Client: The target is an acyl-CoA thioester hydrolase from Cytophagales: MTTKEVLQKITESKSIIRFQDCDPFAHLNNAKYLDYFFNAREDQVPKLYGFNIADIFQEFKAAWVVYQHHIAYVKPAMFGEWVNIYSRIVNYDENTVVVEYYMTDEKGKDLKCLLWTTFKFVELKTGKKSTHPDKVENFLKKVYYNIGFTENPININDRVKEIKNELASS

The starting minibinder is: GLEASLRQEANGDYTLRVEIRPDNGPDSYENTTVQQARGETPQEALDEVYFQDPEDRRKAQAFVDAQ

Computed backbone of the complex, before any changes:
């Protein structure tokens, strides 16, 4: 029970870039960044928040489905490189969640990739969009982090610059 | 440069993919962006895509109009 502490609003983890995911030039295939991001968040959210997507699926027979990706490839990740992966919820409404992910080198100095993924909450029997139950809404309120993301979102390249500046000043 | 593709999903929705590569020569990987957006029609999918450069918007619109 975590009633006294403000929840941490960003996940953080390390991953190694694996040979099987790289092209012949030893660069992580662009399509594989999503797998690294999604796997990292799936591992970290239960650990950090005690929130489990599988429990939501079982209880409500609903799941988040990908509706949109917006990704910027900044600097390639290399075979055998350790990378840091971060994620946070940057927007939500009654049936929508937007997650920001980004990947850096191990020292936290170079931004490699930035991803925004829009998920819609869907009842699996009908395929129709479904309203987040109170349990989910309460979770989203606690972990939501305002980065200035709006319905008219900032240019992803402007966000790349912001993150680069943050990394440079740390 | 802009590249676009469109596929129809099993349920009839469309998924539009737009890749924008800066014209930076061999280092064009840097700041390549990809958007993939879904809509009930090709135009609705395009309306979900963000464009900073109006020329890119025109190219993507022309692609969708040709479908």

How does it sit?

Consultant: Its third strand pairs with a target strand, the backbones of binder Asn31, Thr32, Val34 and Gln36 hydrogen-bonding to target Tyr73, Ile71 and His69. From the binder's loops, Tyr29 touches target Pro76, while Tyr50 and Gln52 meet target Asn155. Every structure and outcome here is a computed prediction, plausible but unverified by measurement.

Client: If Tyr50→Trp/Gln52→Leu were the only difference, would binding remain the same?

Consultant: No, predicted binding falls sharply. Both loop residues originally meet target Asn155, and this candidate has no reliable placement. Leucine cannot replace glutamine's side-chain hydrogen bond, which may matter, but the bulkier tryptophan could also contribute.

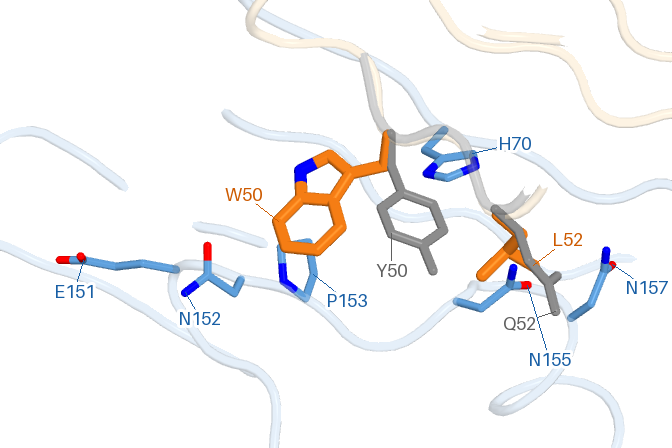
Tyr50→Trp/Gln52→Leu overlaid on the earlier pose near target Pro153 and Asn155, with old side chains gray, new ones orange and target residues blue. Here and below, any dashes link polar atoms that lie close in one sampled model; the description keeps to bonds found in a majority of the models.

Client: Would Val34→Ile/Gln36→Tyr tighten or loosen the grip?

Consultant: Neither, the model suggests, so the start remains the current lead. Both strand positions keep their backbone bonds. Binder Tyr36 gains packing on target His69, while Ile34 loses valine's packing on target Ile71, perhaps an even trade.

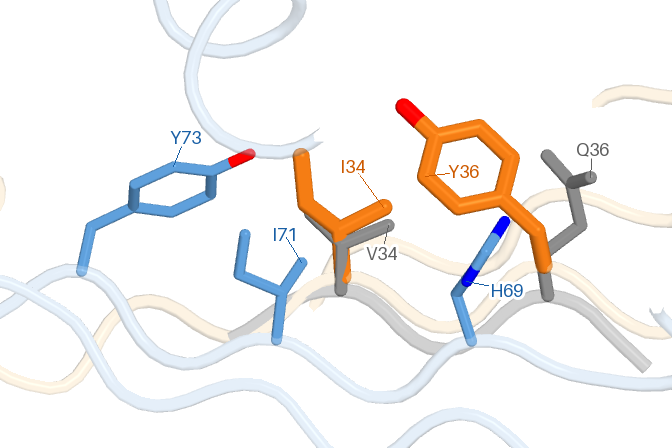
Val34→Ile/Gln36→Tyr beside target His69, Ile71 and Tyr73.

Client: Would Thr32→Ile/Tyr50→Glu count as affinity-maturing?

Consultant: Yes, predicted affinity rises greatly, and this becomes the current lead. Binder Ile32 keeps its backbone bond to target Tyr73, though not threonine's packing. Loop position 50 moves from target Asn155 to Pro153, and binder Asn31 swaps its Tyr73 bond for one to target Asn157. These contacts hardly explain so large a gain, and neither edit can be credited alone.

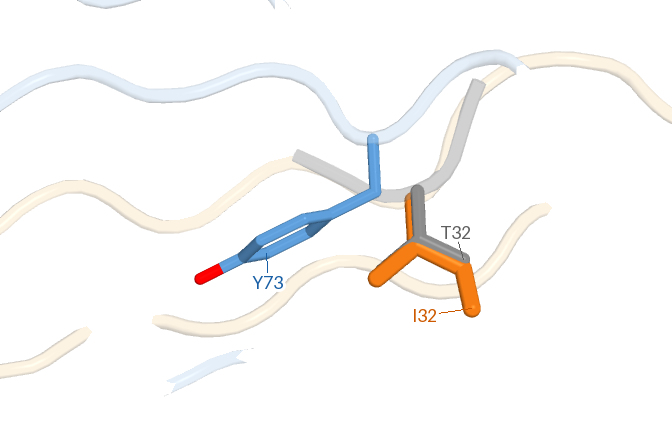
Thr32→Ile beside target Tyr73.

Client: Can you tell me whether Thr33→Ile/Ala37→Ile damages the interface?

Consultant: No, predicted binding benefits, and both edits join the current lead. Binder Ile33 keeps threonine's contact with target Ala72 and also reaches Ile156, while Ile37 packs on target Gln68 as alanine did. Isoleucine favors strands, and its extra hydrocarbon plausibly suits the nonpolar patch at Ala72 and Ile156.

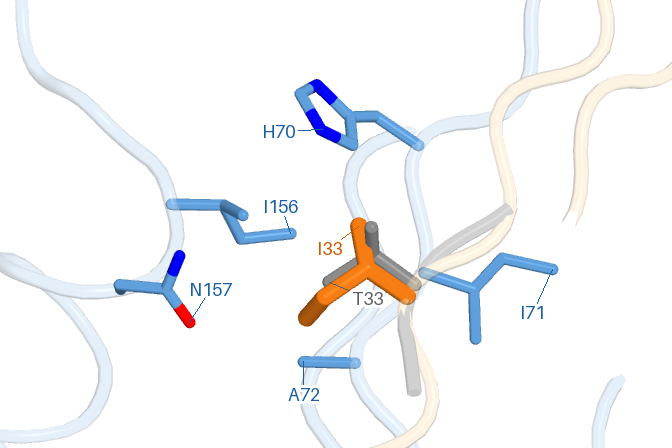
Thr33→Ile near target Ala72 and Ile156.

Client: With only Ile32→Phe/Val34→Ile changed, would binding stay the same?

Consultant: No, it is predicted to drop steeply. Both positions still pack on target Tyr73, and Ile34 adds Ile71, but binder Asn31 loses its backbone bonds to target Tyr73 and Val74. The large ring may unsettle that end of the strand, though both edits remain suspects.

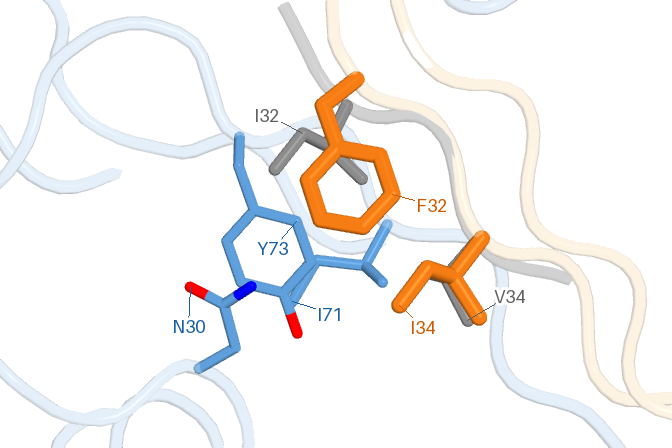
Ile32→Phe/Val34→Ile near target Asn30, Ile71 and Tyr73.

Client: Does Val34→Thr/Ile37→Ala tighten or loosen the grip?

Consultant: It loosens the predicted grip. Binder Thr34 keeps its backbone bond to target Ile71 but stops packing on Tyr73, and Ala37 only grazes target Gln68. Threonine resembles valine with a hydroxyl replacing a methyl, so both edits remove nonpolar surface, a likely cost.

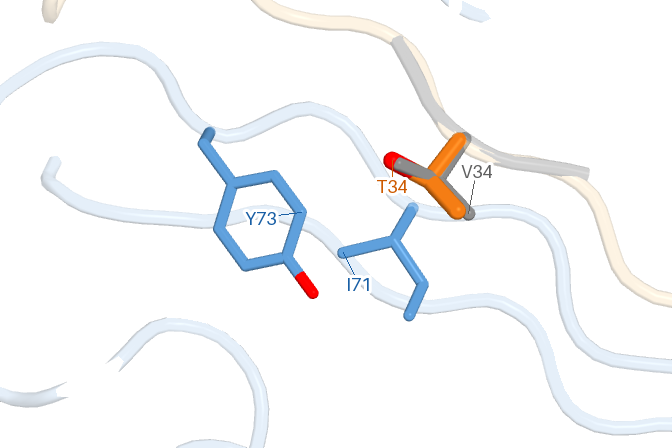
Val34→Thr beside target Ile71 and Tyr73.

Client: Would Ile33→Val/Val34→Ile mature affinity?

Consultant: No, it severely erodes predicted affinity. The current lead's Ile33 touches target Ala72 and Ile156, and its Val34 touches Tyr73, but this candidate's pose is uncertain. The shorter valine may fall short of Ile156, although that edit is not isolated.

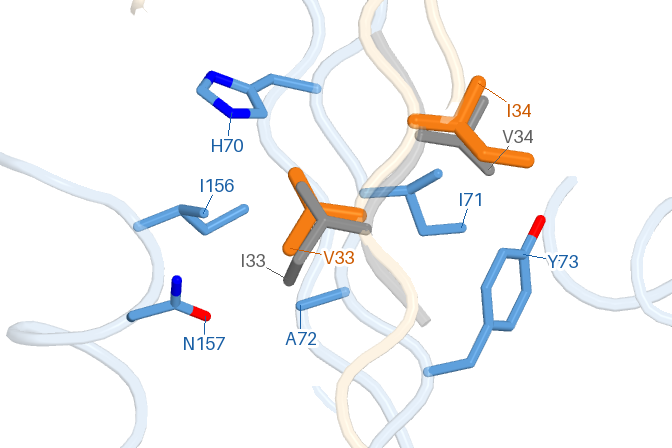
Ile33→Val/Val34→Ile near target Ala72, Tyr73 and Ile156.

Client: Does Gln35→Asn/Glu48→Tyr damage the interface?

Consultant: Yes, predicted binding suffers badly. The shorter Asn35 trades packing on target His70 for a hydrogen bond to Gln68. In the binder's helix, Tyr48 makes a backbone-mediated bond with target Tyr67, where glutamate only brushed Gln68. The pose shifts and binder Ile32 loses its backbone bond to target Tyr73, so the new bonds may come at the expense of strand pairing.

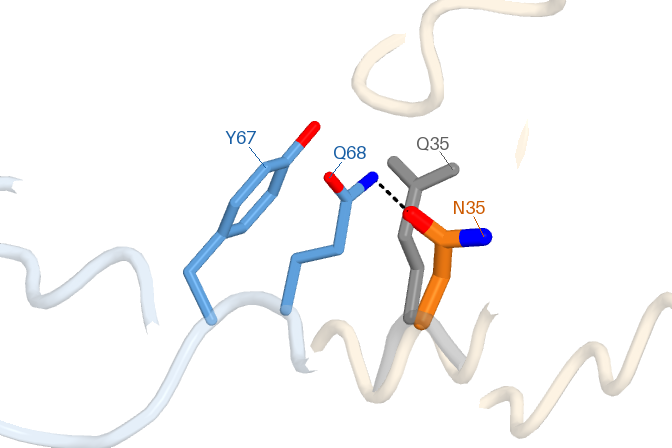
Gln35→Asn near target Tyr67 and Gln68, with the old binder overlaid on the new pose.

Client: If Ile33→Leu/Glu50→Met were the only difference, would binding be unchanged?

Consultant: No, a large decrease is predicted. In the current lead, Ile33 meets target Ala72 and Ile156, and Glu50 now rests on target His70. The candidate finds no dependable pose. Leucine branches farther from the backbone and may fit differently, while methionine removes a charge beside histidine.

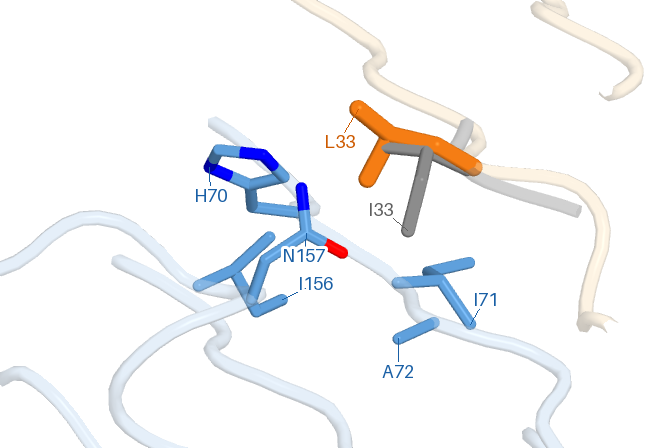
Ile33→Leu overlaid on the earlier pose near target Ala72 and Ile156.

Client: Would Glu30→Val/Ile32→Lys tighten or loosen the hold?

Consultant: Loosen it, the model says. Loop residue Val30 packs on target Ala72 and Val160, where glutamate only skimmed Tyr73 through Pro76. Lys32 retains isoleucine's contacts with target Tyr73, but binder Tyr29 leaves target His27 and Asn31 loses its bond to target Val74. The extra packing may come with a displaced loop.

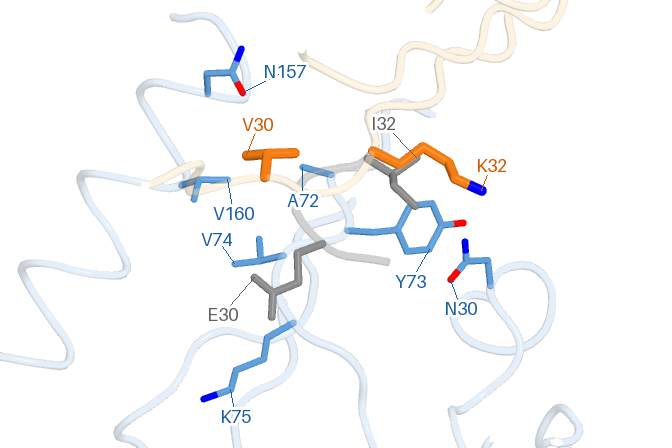
Glu30→Val/Ile32→Lys near target Ala72, Tyr73 and Val160.

Client: Is Ile37→Met/Arg38→Asn affinity-maturing?

Consultant: No, predicted affinity declines. Met37 still packs on target Gln68, but Asn38 merely touches target Tyr67, without the backbone bonds present with arginine. Asparagine and methionine favor strands less than the residues they replace, so this end of the pairing may fray.

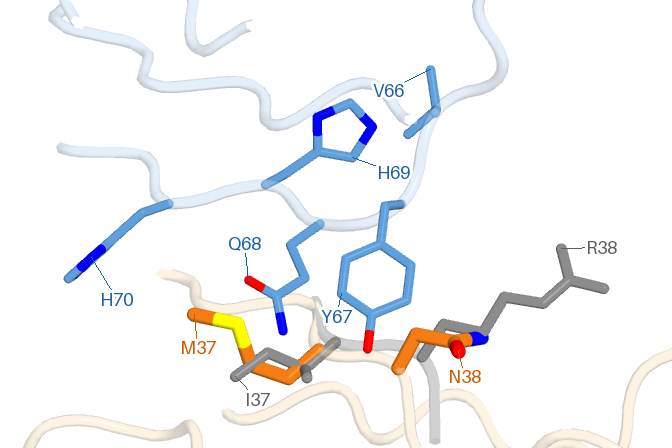
Ile37→Met/Arg38→Asn beside target Tyr67 and Gln68.

Client: Would Glu30→Arg/Asn31→Ala harm the interface?

Consultant: Yes, binding is expected to suffer. Arg30 loses even glutamate's light contact. Ala31 packs on target Ala72 and Val74 but lacks the backbone bonds asparagine made with Tyr73 and Val74. Alanine has the same backbone groups, so the local shape has probably changed.

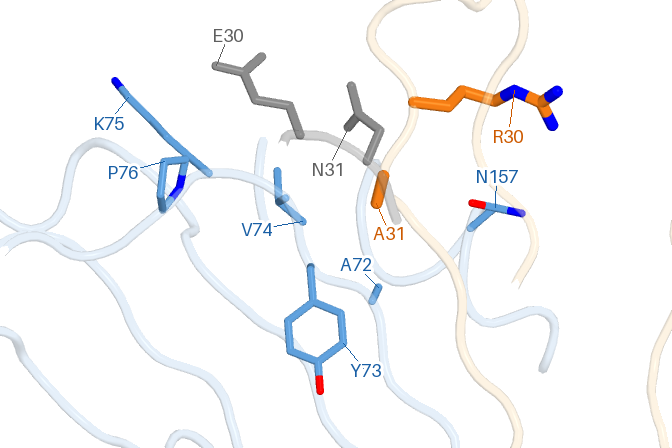
Glu30→Arg/Asn31→Ala near target Ala72, Tyr73 and Val74.

Client: With Val34→Leu/Gln52→Asp as the only difference, would binding remain the same?

Consultant: No, it is predicted to increase, making this the current lead. Binder Leu34 packs on target Ile71 as well as Tyr73, and Asp52 hydrogen-bonds to target Asn155, which glutamine was only brushing. Binder Ser28 and Tyr29 also gain contacts with target Pro76 and Asn30, respectively. Leucine's reach and aspartate's hydrogen-bond acceptors could both help.

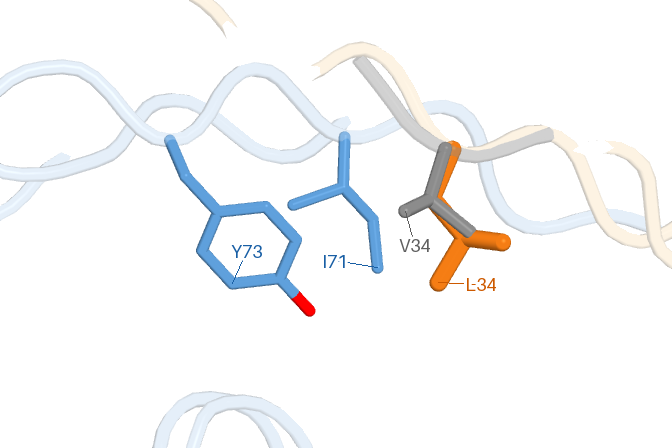
Val34→Leu beside target Ile71 and Tyr73.

Client: Does Gln36→Phe/Ile37→Ala tighten or loosen the grip?

Consultant: The modelled grip loosens. Phe36 preserves glutamine's contacts with target His69, but Ala37 gives up most of its contact with target Gln68, and binder Tyr29 leaves target Asn30. Both candidates carrying Ile37→Ala lose ground, suggesting that bulk helps there, though neither isolates it.

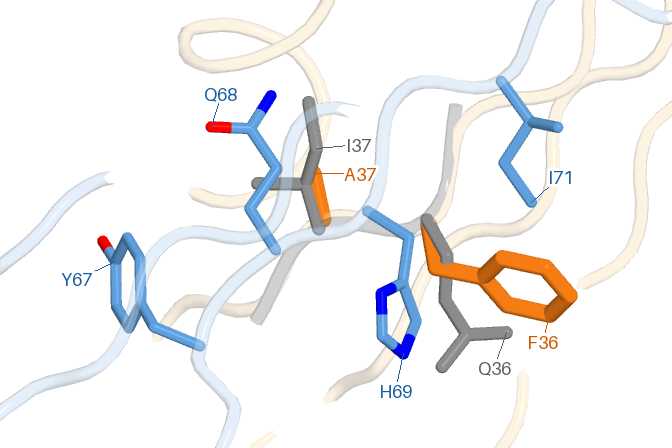
Gln36→Phe/Ile37→Ala near target Gln68 and His69.

Client: Would Ile32→Val/Asp52→Leu mature affinity?

Consultant: No, predicted affinity erodes sharply. Val32 keeps isoleucine's contacts with target Tyr73, but Leu52 cannot make aspartate's bond to target Asn155, and binder Ser28 and Tyr29 lose their recent gains. Leucine at 52 again accompanies a large loss, hinting that this spot needs polarity.

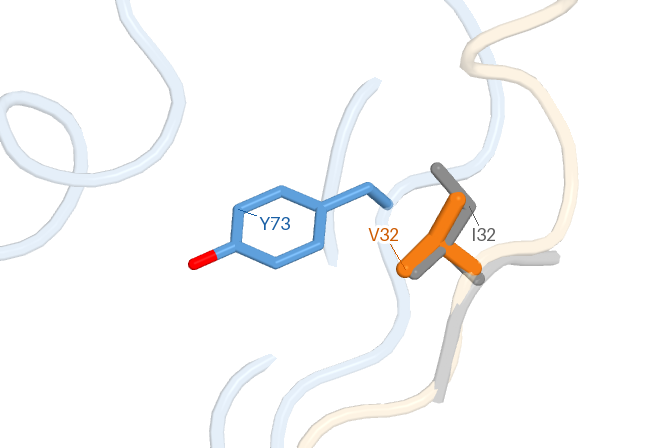
Ile32→Val beside target Tyr73.

Client: Can you say whether Tyr29→Asp/Asp52→Arg damages the interface?

Consultant: Yes, predicted binding suffers. Binder Tyr29 hydrogen-bonds to target Asn30 and Tyr33 and lies along Tyr73 through Pro76, whereas the small, charged aspartate holds no lasting contact. Arg52 loses the bond to target Asn155, so polarity alone seems insufficient there.

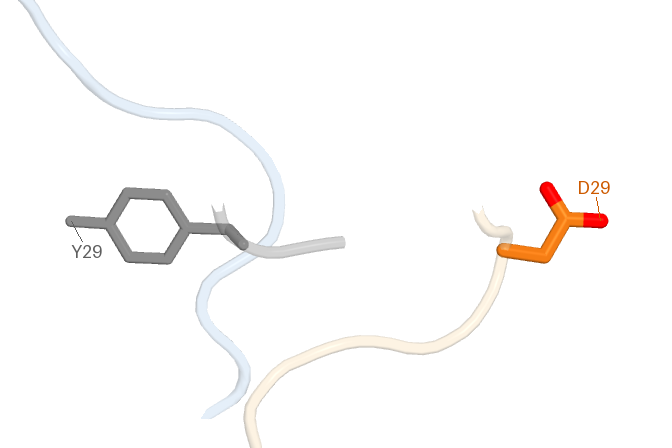
Tyr29→Asp with the old binder overlaid on the new pose and no target residue close enough to draw.

Client: If only Tyr29→Phe/Gln36→His differed, would binding stay the same?

Consultant: No, the model predicts a large decrease. His36 keeps glutamine's contacts with target His69. Phe29, lacking the hydroxyl, loses the bonds to target Asn30 and Tyr33 and moves to Phe25 and His27. That suggests the hydroxyl positions the ring, though His36 may share responsibility.

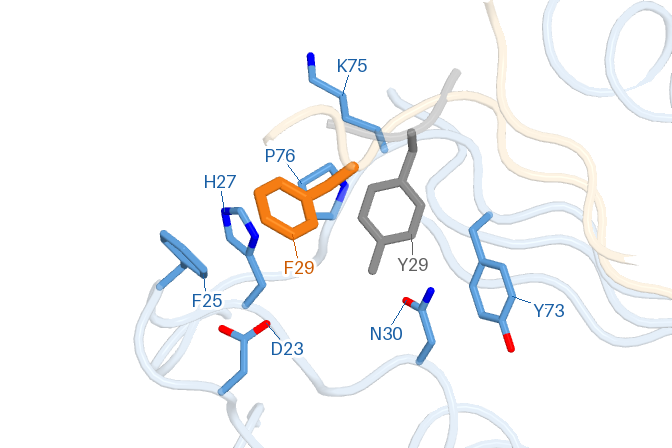
Tyr29→Phe near target Phe25, His27, Asn30 and Pro76.

Client: Which design comes out best overall?

Consultant: The one carrying Thr32→Ile/Thr33→Ile/Val34→Leu/Ala37→Ile/Tyr50→Glu/Gln52→Asp, with a confidently modelled interface and far better predicted binding than the start: GLEASLRQEANGDYTLRVEIRPDNGPDSYENIILQQIRGETPQEALDEVEFDDPEDRRKAQAFVDAQ

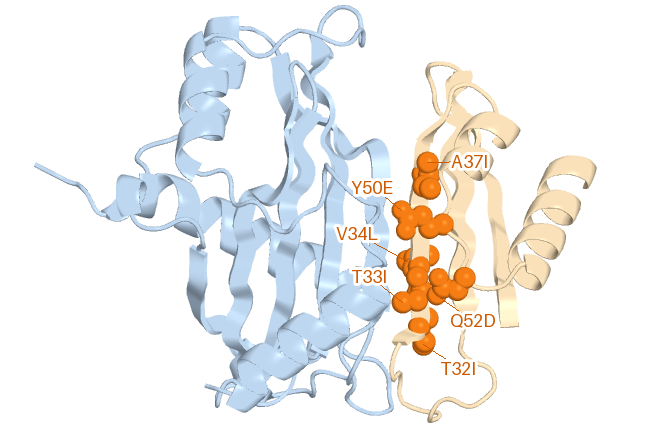
The final complex, with the target pale blue, the binder pale orange and side chains differing from the start as orange spheres.

Client: What does this target want from a binder?

Consultant: The predictions favor a strand paired along target Tyr67 through Val74, with nonpolar binder side chains: Ile32 against Tyr73, Ile33 against Ala72 and Ile156, Leu34 across Ile71 and Tyr73, and Ile37 against Gln68. Binder Asn31 and Arg38 secure the ends, with Gln35 and Gln36 resting on target His70 and His69.

In the loops, they favor a hydroxyl-bearing ring at binder 29 for target Asn30 and Tyr33, and acidic residues elsewhere: Glu30 in a salt bridge with target Lys164, Glu50 against His70, and Asp52 bonded to Asn155.

They disfavor valine or leucine at binder 33, threonine at 34, alanine at 37, leucine or arginine at 52, and new contacts gained at the cost of backbone pairing. Because the edits come in pairs, each single-position preference remains an inference.